The target is a bacterial DUF4258 domain-containing protein: MLDKIKNCFKKDKVLYSFHAKEEMRNEEFGLISDKEICEAIMSGEVIESYQQNEPYPSCLIYGKTGKGRPLHIVCAYSETEGLTVIITAYQPDESIWLDYRRRKK

The starting binder is a nanobody (VHH): QVQLQESGGGLVQAGGSLRLSCAASGSPFSDYIMGWYRQAPGKEREFVAAIASTGGTVYRDSVKGRFTISRDNAKNTVYLQMNSLKPEDTAVYYCAALLRSRGRFIRYWGQGTQVTVSS

The predicted pose of the binder on its target:
């Protein structure tokens, strides 16, 4: 899935949900730009998978921007449309995430 | 309840242009990703174009540069400007709305409008 999502960014086949854009604009640790999203995806790794989601499977990606800012990005990928939808984007809070990769218990 | 109503289909000669419209009602339009799909007889429905509420667009490769999707959020309407039409563009064109609900997307369909491109 991640390679398909990266290809969507390369081919400009990415759409942002309204919710994702609002989160990016209002991010507590500073505004997240579209460029930062792309940087984090291209260097990122899948840390959670939601393959049972309908109508599209989705995943949580952890990546860093060019300046080392950690981001979490939830992406849905549509095989039939060949596009990615950004559902959620935020900078992970270290009080909730261990090493930005696992939820603290 | 979301309702989608397409208009603007018809018969056009190859090389010609058509503009499709789709009016949405029943929910806040700003939450929708709007799209156009098409289905030719005997073929599966295929993606044509989509537009986010913030204006970002995605196109099927075969229509990029010929078709333009746009939206007017004040009028709850999405448009598809189709230029340089080819016989292979002949299909029923469907408006679609993709709405986020409970962390998932739900897709709603219009009734469809026929586009016929004669050679």
């Amino acid at each position: 899935m991640l390679d398909k999502i990266k290809n969507c960014f390369k081919k400009d086949k990415v759409l942002y949900s309204f919710h994702a854009k609002e989160e990016m604009r209002n991010e507590e640790f500073g505004l997240i730009s579209d460029k930062e999203i792309c940087e984090a995806i291209m260097s990122g790794e899948v840390i959670e998978s939601y393959q049972q989601n309908e109508p599209y499977p989705s995943c949580l990606i952890y990546g860093k921007t060019g300046k080392g800012r950690p981001l979490h990005i939830v992406c849905a990928y549509s095989e039939t449309e060949g596009l990615t939808v950004i559902i959620t984007a935020y900078q992970p809070d270290e009080s909730i995430w261990l090493d930005y990769r696992r939820r603290k218990k | 309840q979301v309702q989608l109503q397409e208009s603007g289909g018809g018969l056009v000669q190859a090389g010609g242009s058509l503009r499709l419209s789709c009016a949405a009602s029943g929910s806040p339009f700003s939450d929708y990703i709007m799209g156009w799909y098409r289905q030719a007889p005997g073929k599966e429905r295929e993606f044509v174009a989509a537009i986010a509420s913030t204006g970002g667009t995605v196109y099927r490769d075969s229509v990029k540069g010929r078709f333009t999707i746009s939206r007017d959020n004040a009028k709850n309407t999405v448009y598809l400007q189709m230029n340089s039409l080819k016989p292979e563009d002949t299909a029923v064109y469907y408006c679609a709305a993709l709405l986020r609900s409970r962390g998932r997307f739900i897709r709603y369909w219009g009734q469809g409008t026929q586009v016929t491109v004669s050679s």

The site centres on target strands that present the largely hydrophobic Leu15, Ala76, Leu83, Val85 and Ile87. Around them, the target's Phe18 and Lys21 are helical, while its loops supply Lys13, Asn53 to Tyr56, and Glu81.

All structures and binding outcomes here come from computation, not experiment. Residues are numbered sequentially along each chain, not by an antibody scheme. Each step makes one mutation in the incumbent, the best binder so far.

## Step 1: Arg107Gln

With Arg107Gln in CDR3, the binder is predicted to bind less strongly. Arginine hydrogen-bonds to target Tyr56 and forms a salt bridge with target Glu81. The variant cannot be placed reliably on the target, so blaming the lost charge is an inference.

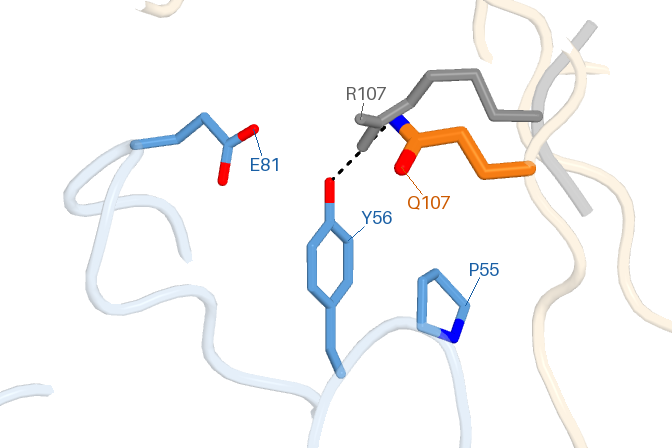
Arg107Gln, with the old side chain in gray, the new one in orange, and target Pro55, Tyr56 and Glu81 in blue. These views use one predicted model apiece and draw its polar contacts as dashes; the text counts only contacts that most of the models share.

## Step 2: Tyr59Phe

Applied to the incumbent, Tyr59Phe in CDR2 is computed to be binding-neutral. Both residues hydrogen-bond to target Lys13 through their backbone, which presumably makes the side-chain hydroxyl dispensable. Tyr59 stays.

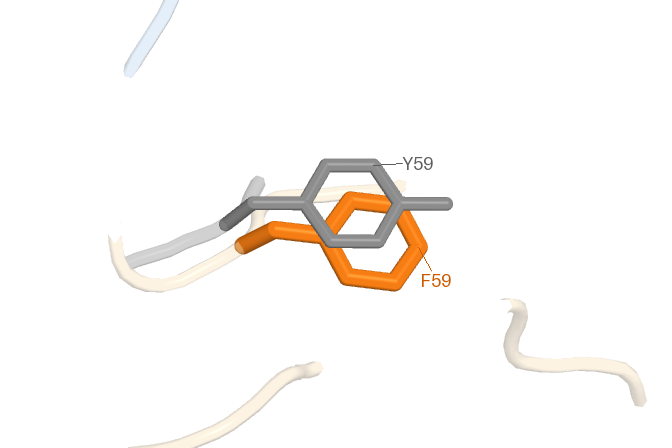
Tyr59Phe, with no target residue near enough to be drawn.

## Step 3: Arg107Thr

For Arg107Thr, the predicted direction of binding is downward. No dependable pose emerges, but a short, neutral threonine is unlikely to reproduce arginine's links to target Tyr56 and Glu81.

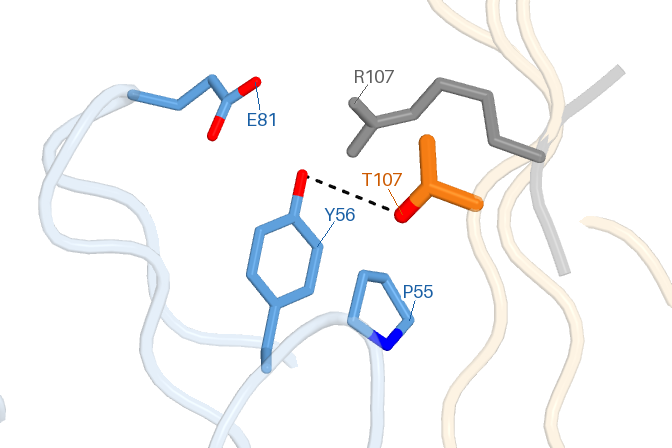
Arg107Thr beside target Pro55, Tyr56 and Glu81.

## Step 4: Thr57Leu

Given Thr57Leu in CDR2, the binder is expected to bind about as strongly. Threonine only grazes target Asp12 and Leu15, and leucine only grazes Leu15, so the added hydrophobic bulk seems to find little to cover. Thr57 stays.

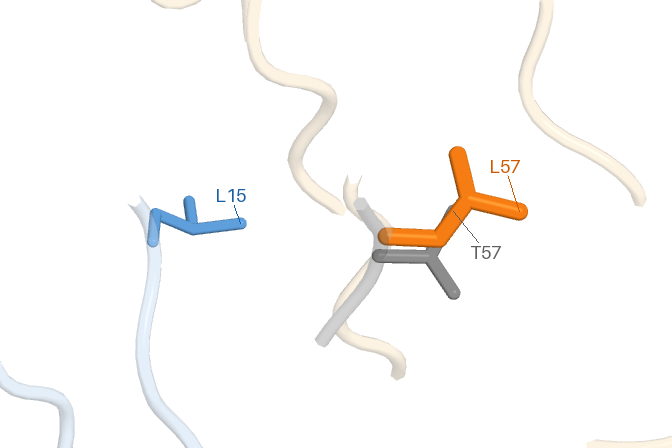
Thr57Leu near target Leu15.

## Step 5: Phe105Arg

Phe105Arg in CDR3 strongly disfavors predicted binding. The phenyl ring rests against target Ser17, Pro55, Val85 and Ile87, whereas the variant's placement is uncertain. In this background, the binder apparently cannot afford to trade that mostly nonpolar packing for a charge.

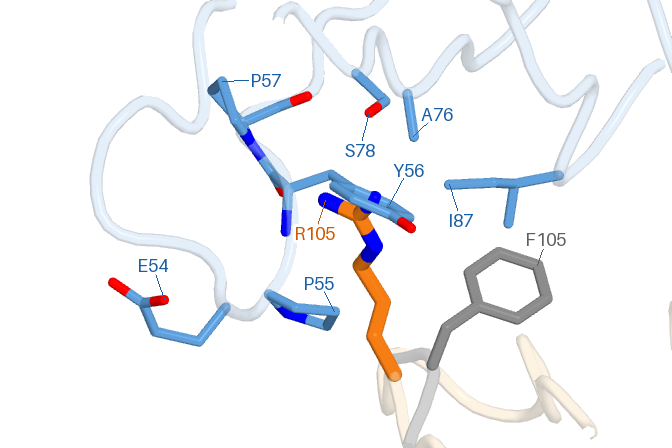
Phe105Arg laid onto the earlier design's pose, among target residues including Pro55, Tyr56, Ala76 and Ile87.

## Step 6: Arg100Tyr

With Arg100Tyr in CDR3, predicted binding moves sharply upward. Arginine lies against target His19 and Ile87 and hydrogen-bonds to the Ile87 backbone. Tyrosine keeps only the Ile87 packing, but binder Phe105 gains contact with target Tyr56 and Ala76. An uncharged residue may suit this hydrophobic strand better and let the loop settle, even at the cost of a hydrogen bond. This variant becomes the incumbent.

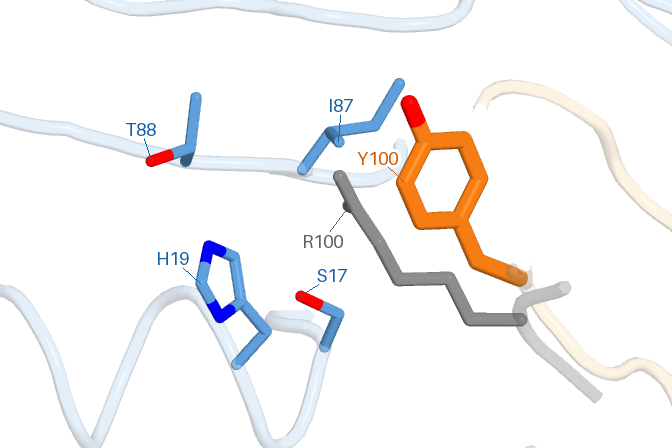
Arg100Tyr with target Ser17, His19, Ile87 and Thr88.

## Step 7: Phe105Arg alongside Tyr100

If the new incumbent takes Phe105Arg, it is predicted to bind about as strongly. Phenylalanine contacts target Pro55, Tyr56, Ala76, Val85 and Ile87, with a main-chain hydrogen bond to Glu54. Arginine instead hydrogen-bonds to target Asn53 and Ser58 and lies along Asn53, Glu54, Pro55 and Ile87, while binder Tyr100 picks up target Val85.

These gains may offset the losses, and the contrast with step 5 shows how a mutation's cost can depend on its neighbours. Phe105 stays.

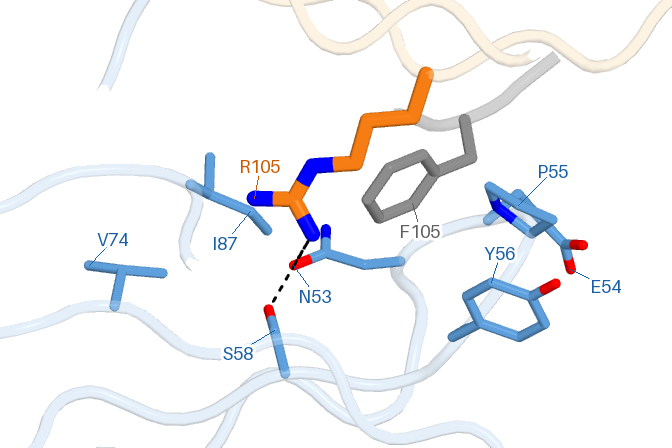
Phe105Arg among target residues including Asn53, Glu54, Pro55, Ser58 and Ile87.

## Step 8: Arg107Ser

Applied to the incumbent, Arg107Ser heavily disfavors modelled binding. The hydrogen bond to target Tyr56 and the salt bridge to Glu81 both disappear. Serine, probably too short to reach, makes no lasting contact in their place.

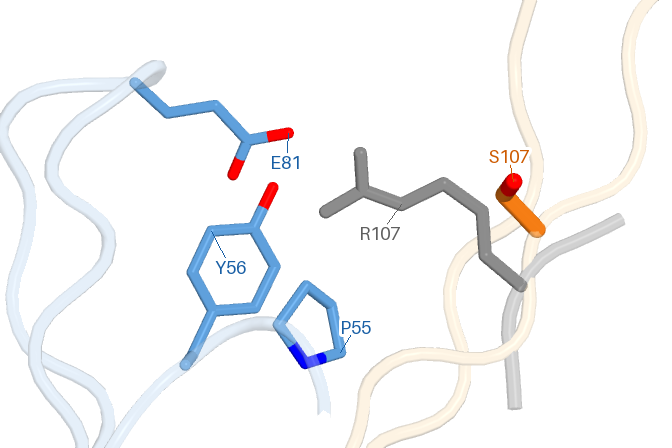
Arg107Ser beside target Pro55, Tyr56 and Glu81.

## Step 9: Asp31Ser

For Asp31Ser in CDR1, predicted binding shows no clear movement. Either residue merely brushes target Phe18, suggesting that the charge here matters little. Asp31 stays.

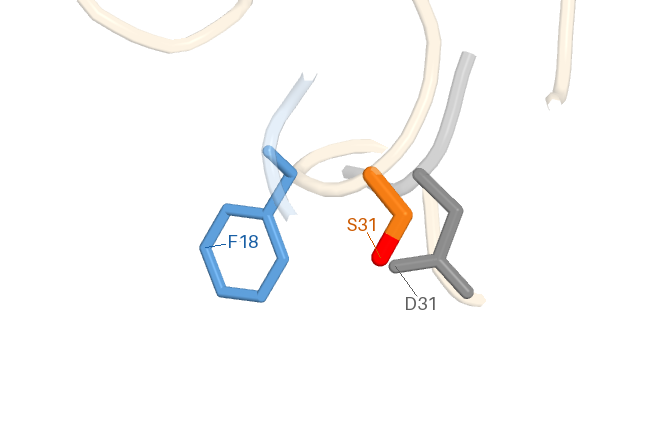
Asp31Ser near target Phe18.

## Step 10: Arg107Asp

With Arg107Asp, the binder is expected to bind far less strongly. The variant has no trustworthy pose, but chemistry offers a likely reason: the positive partner of target Glu81 is replaced by a negative group that could repel it.

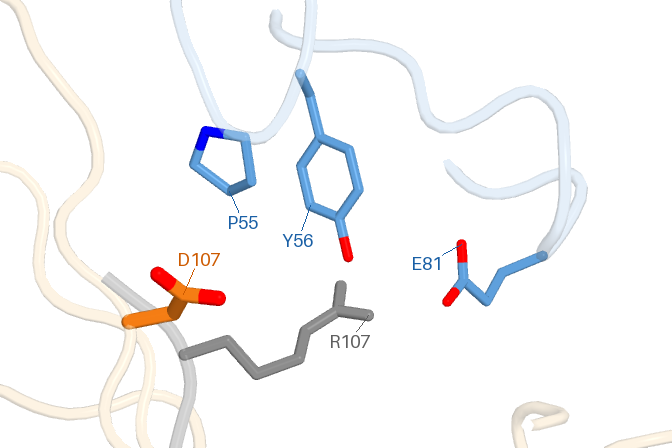
Arg107Asp beside target Pro55, Tyr56 and Glu81.

## Step 11: Arg107Leu

Arg107Leu disfavors computed binding. Leucine gives up the polar links to target Tyr56 and Glu81 and finds no consistent contact of its own. Hydrophobic bulk appears to be no substitute for arginine's reach and charge.

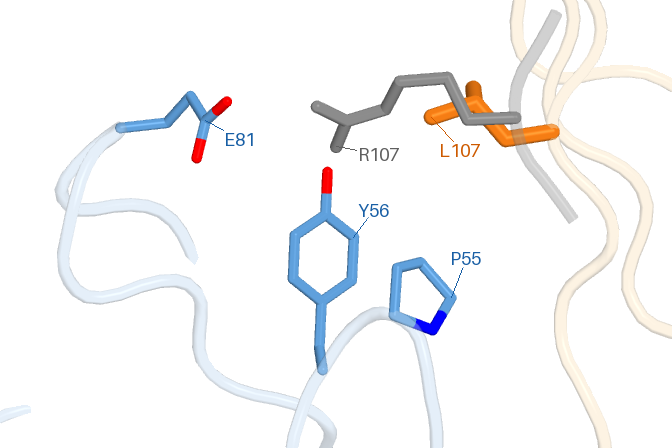
Arg107Leu beside target Pro55, Tyr56 and Glu81.

## Step 12: Ala52Ser

With Ala52Ser in CDR2, predicted binding stays about level. Both small side chains sit at the fringe of target Leu15 and Tyr16, and the new hydroxyl gains no hydrogen bond to the target. Ala52 stays.

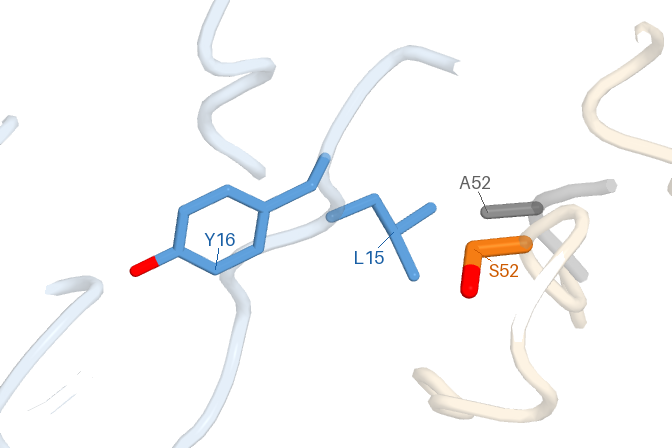
Ala52Ser near target Leu15 and Tyr16.

## Step 13: Ile33Ala

Given Ile33Ala in CDR1, the binder is predicted to bind much less strongly. Isoleucine nestles against target Leu15 and Val85, while alanine scarcely reaches Leu15. The binder also shifts, and its Phe105 loses contact with target Ala76 and Ile87. Ile33 thus seems to help seat the wider interface.

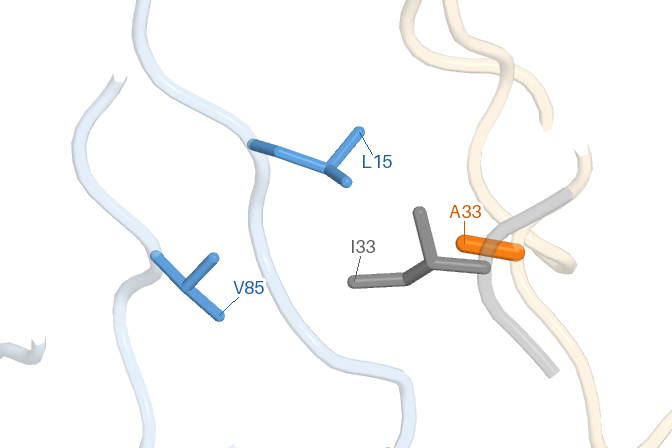
Ile33Ala with target Leu15 and Val85.

## Step 14: Tyr100Leu

Applied to the incumbent, Tyr100Leu is modelled as binding-neutral. Leucine leans on target Ile87 as tyrosine does. The gain in step 6 therefore probably reflects replacing arginine with an uncharged packing residue, with no special need for a ring or hydroxyl. Tyr100 stays.

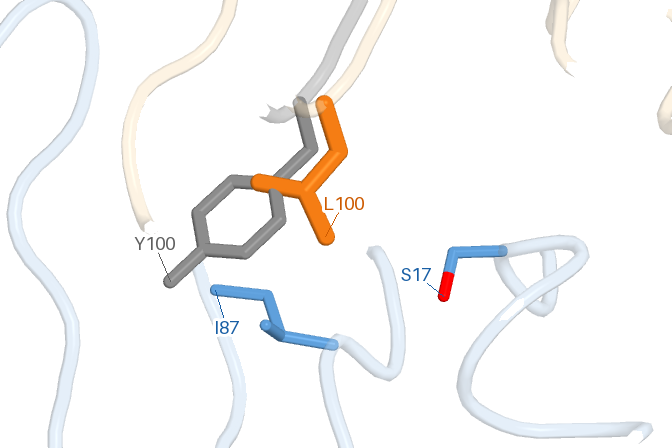
Tyr100Leu with target Ser17 and Ile87.

## Step 15: Ser30Leu

For Ser30Leu in CDR1, the predicted direction of binding is upward. Serine hardly meets target Phe18, whereas leucine packs against it. Covering this aromatic side chain with a larger nonpolar one plausibly explains the gain. Leu30 joins Tyr100 in the incumbent.

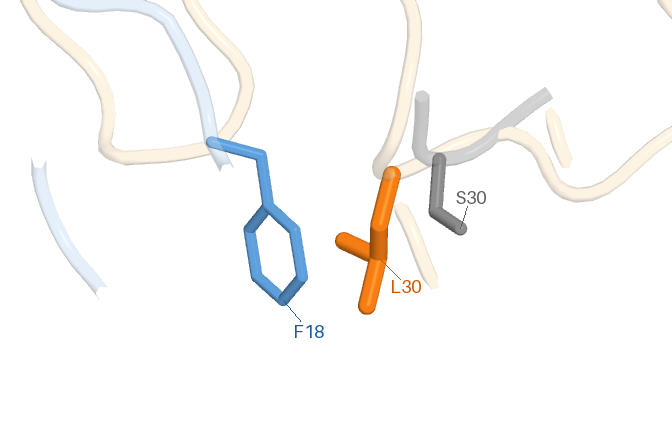
Ser30Leu with target Phe18.

## Step 16: Ile33Met

With Ile33Met, the binder is expected to bind less strongly. Both residues contact target Leu15 and Val85, so the contacts alone do not explain the drop. Flexible methionine may fit less snugly than branched isoleucine.

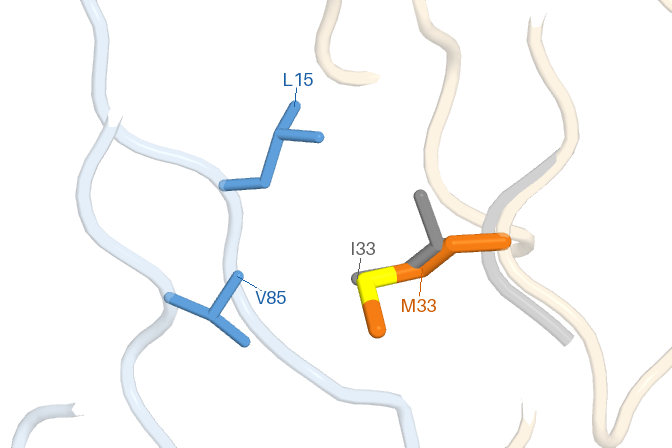
Ile33Met with target Leu15 and Val85.

## Step 17: Thr54Asp

Applied to the incumbent, Thr54Asp in CDR2 favors predicted binding. Threonine already rests against target Lys21. Aspartate keeps that contact and adds a salt bridge, while binder Ala52 closes onto target Leu15. Pairing the lysine's positive charge is the likely benefit, and Asp54 is carried forward.

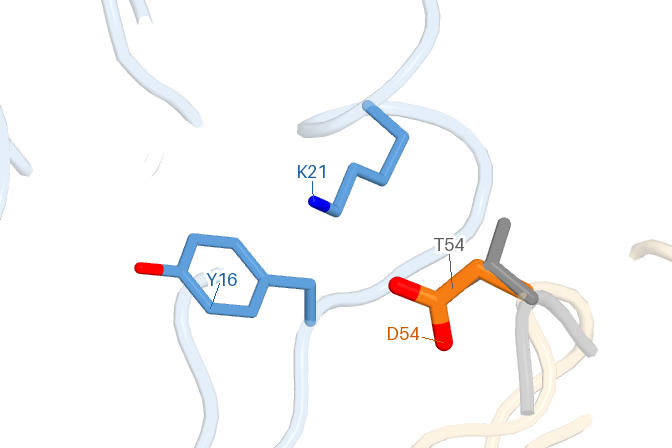
Thr54Asp with target Tyr16 and Lys21.

## Step 18: Ile33Tyr

With Ile33Tyr, predicted binding moves steeply downward. Tyrosine retains target Leu15 and Val85, adds Tyr16 and Ser17, and hydrogen-bonds to the Ser17 backbone. Binder Ser53 also gains target Phe18. However, binder Leu30, Ala52 and Val58 lose their packing with target Phe18, Leu15 and Leu83, respectively. The large ring seems to win local contacts at the expense of the surrounding fit.

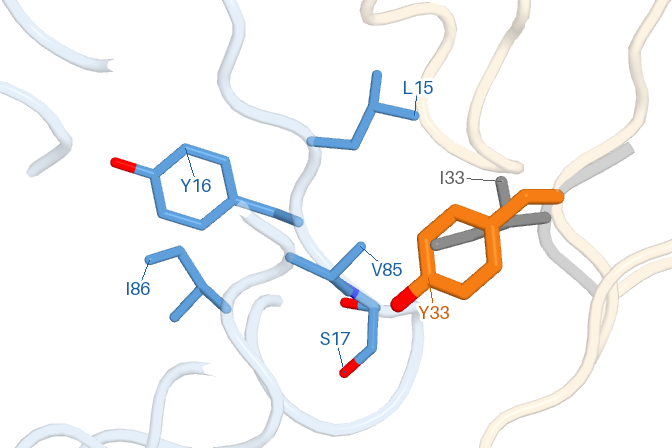
Ile33Tyr with target Leu15, Tyr16, Ser17, Val85 and Ile86.

## The best design and what the predictions favor

The best design carries Ser30Leu, Thr54Asp and Arg100Tyr, has a confidently modelled interface, and is predicted to bind far more strongly than the start: QVQLQESGGGLVQAGGSLRLSCAASGSPFLDYIMGWYRQAPGKEREFVAAIASDGGTVYRDSVKGRFTISRDNAKNTVYLQMNSLKPEDTAVYYCAALLYSRGRFIRYWGQGTQVTVSS

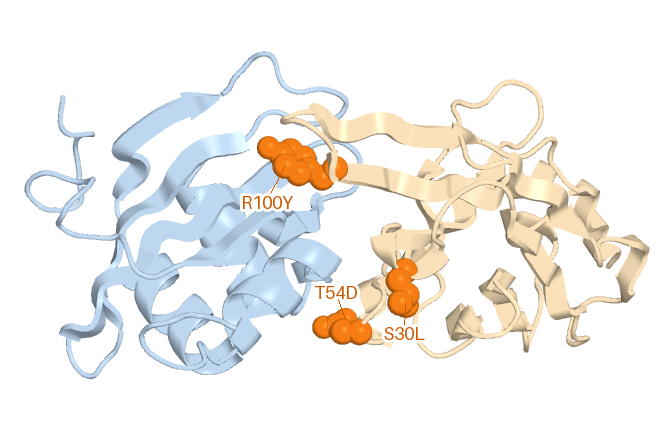
The final complex, with the target in pale blue, the binder in pale orange, and the side chains changed by Ser30Leu, Thr54Asp and Arg100Tyr as orange spheres.

Over the target's strands, the predictions favor well-fitted nonpolar packing. Binder position 33 does best with isoleucine against target Leu15 and Val85. Position 100 prefers an uncharged residue, tyrosine or leucine, on target Ile87. Binder Phe105 covers target Pro55, Ala76, Val85 and Ile87, and leucine at binder position 30 extends the packing to the target's helical Phe18.

Around that patch, they favor complementary charges: binder Arg107 for target Glu81, with a hydrogen bond to Tyr56, and binder Asp54 for target Lys21. The binder's framework also takes part, with Tyr37 and Phe47 at target Glu81 and Asp61 at target Lys13, though no step tests these. Binder positions 31, 52, 57 and 59 tolerate the mutations tried, without clear gain.

The predictions argue against neutral or acidic replacements for Arg107, and against a smaller, more flexible or bulkier residue in place of Ile33. They also disfavor arginine at binder position 100, especially together with another at 105.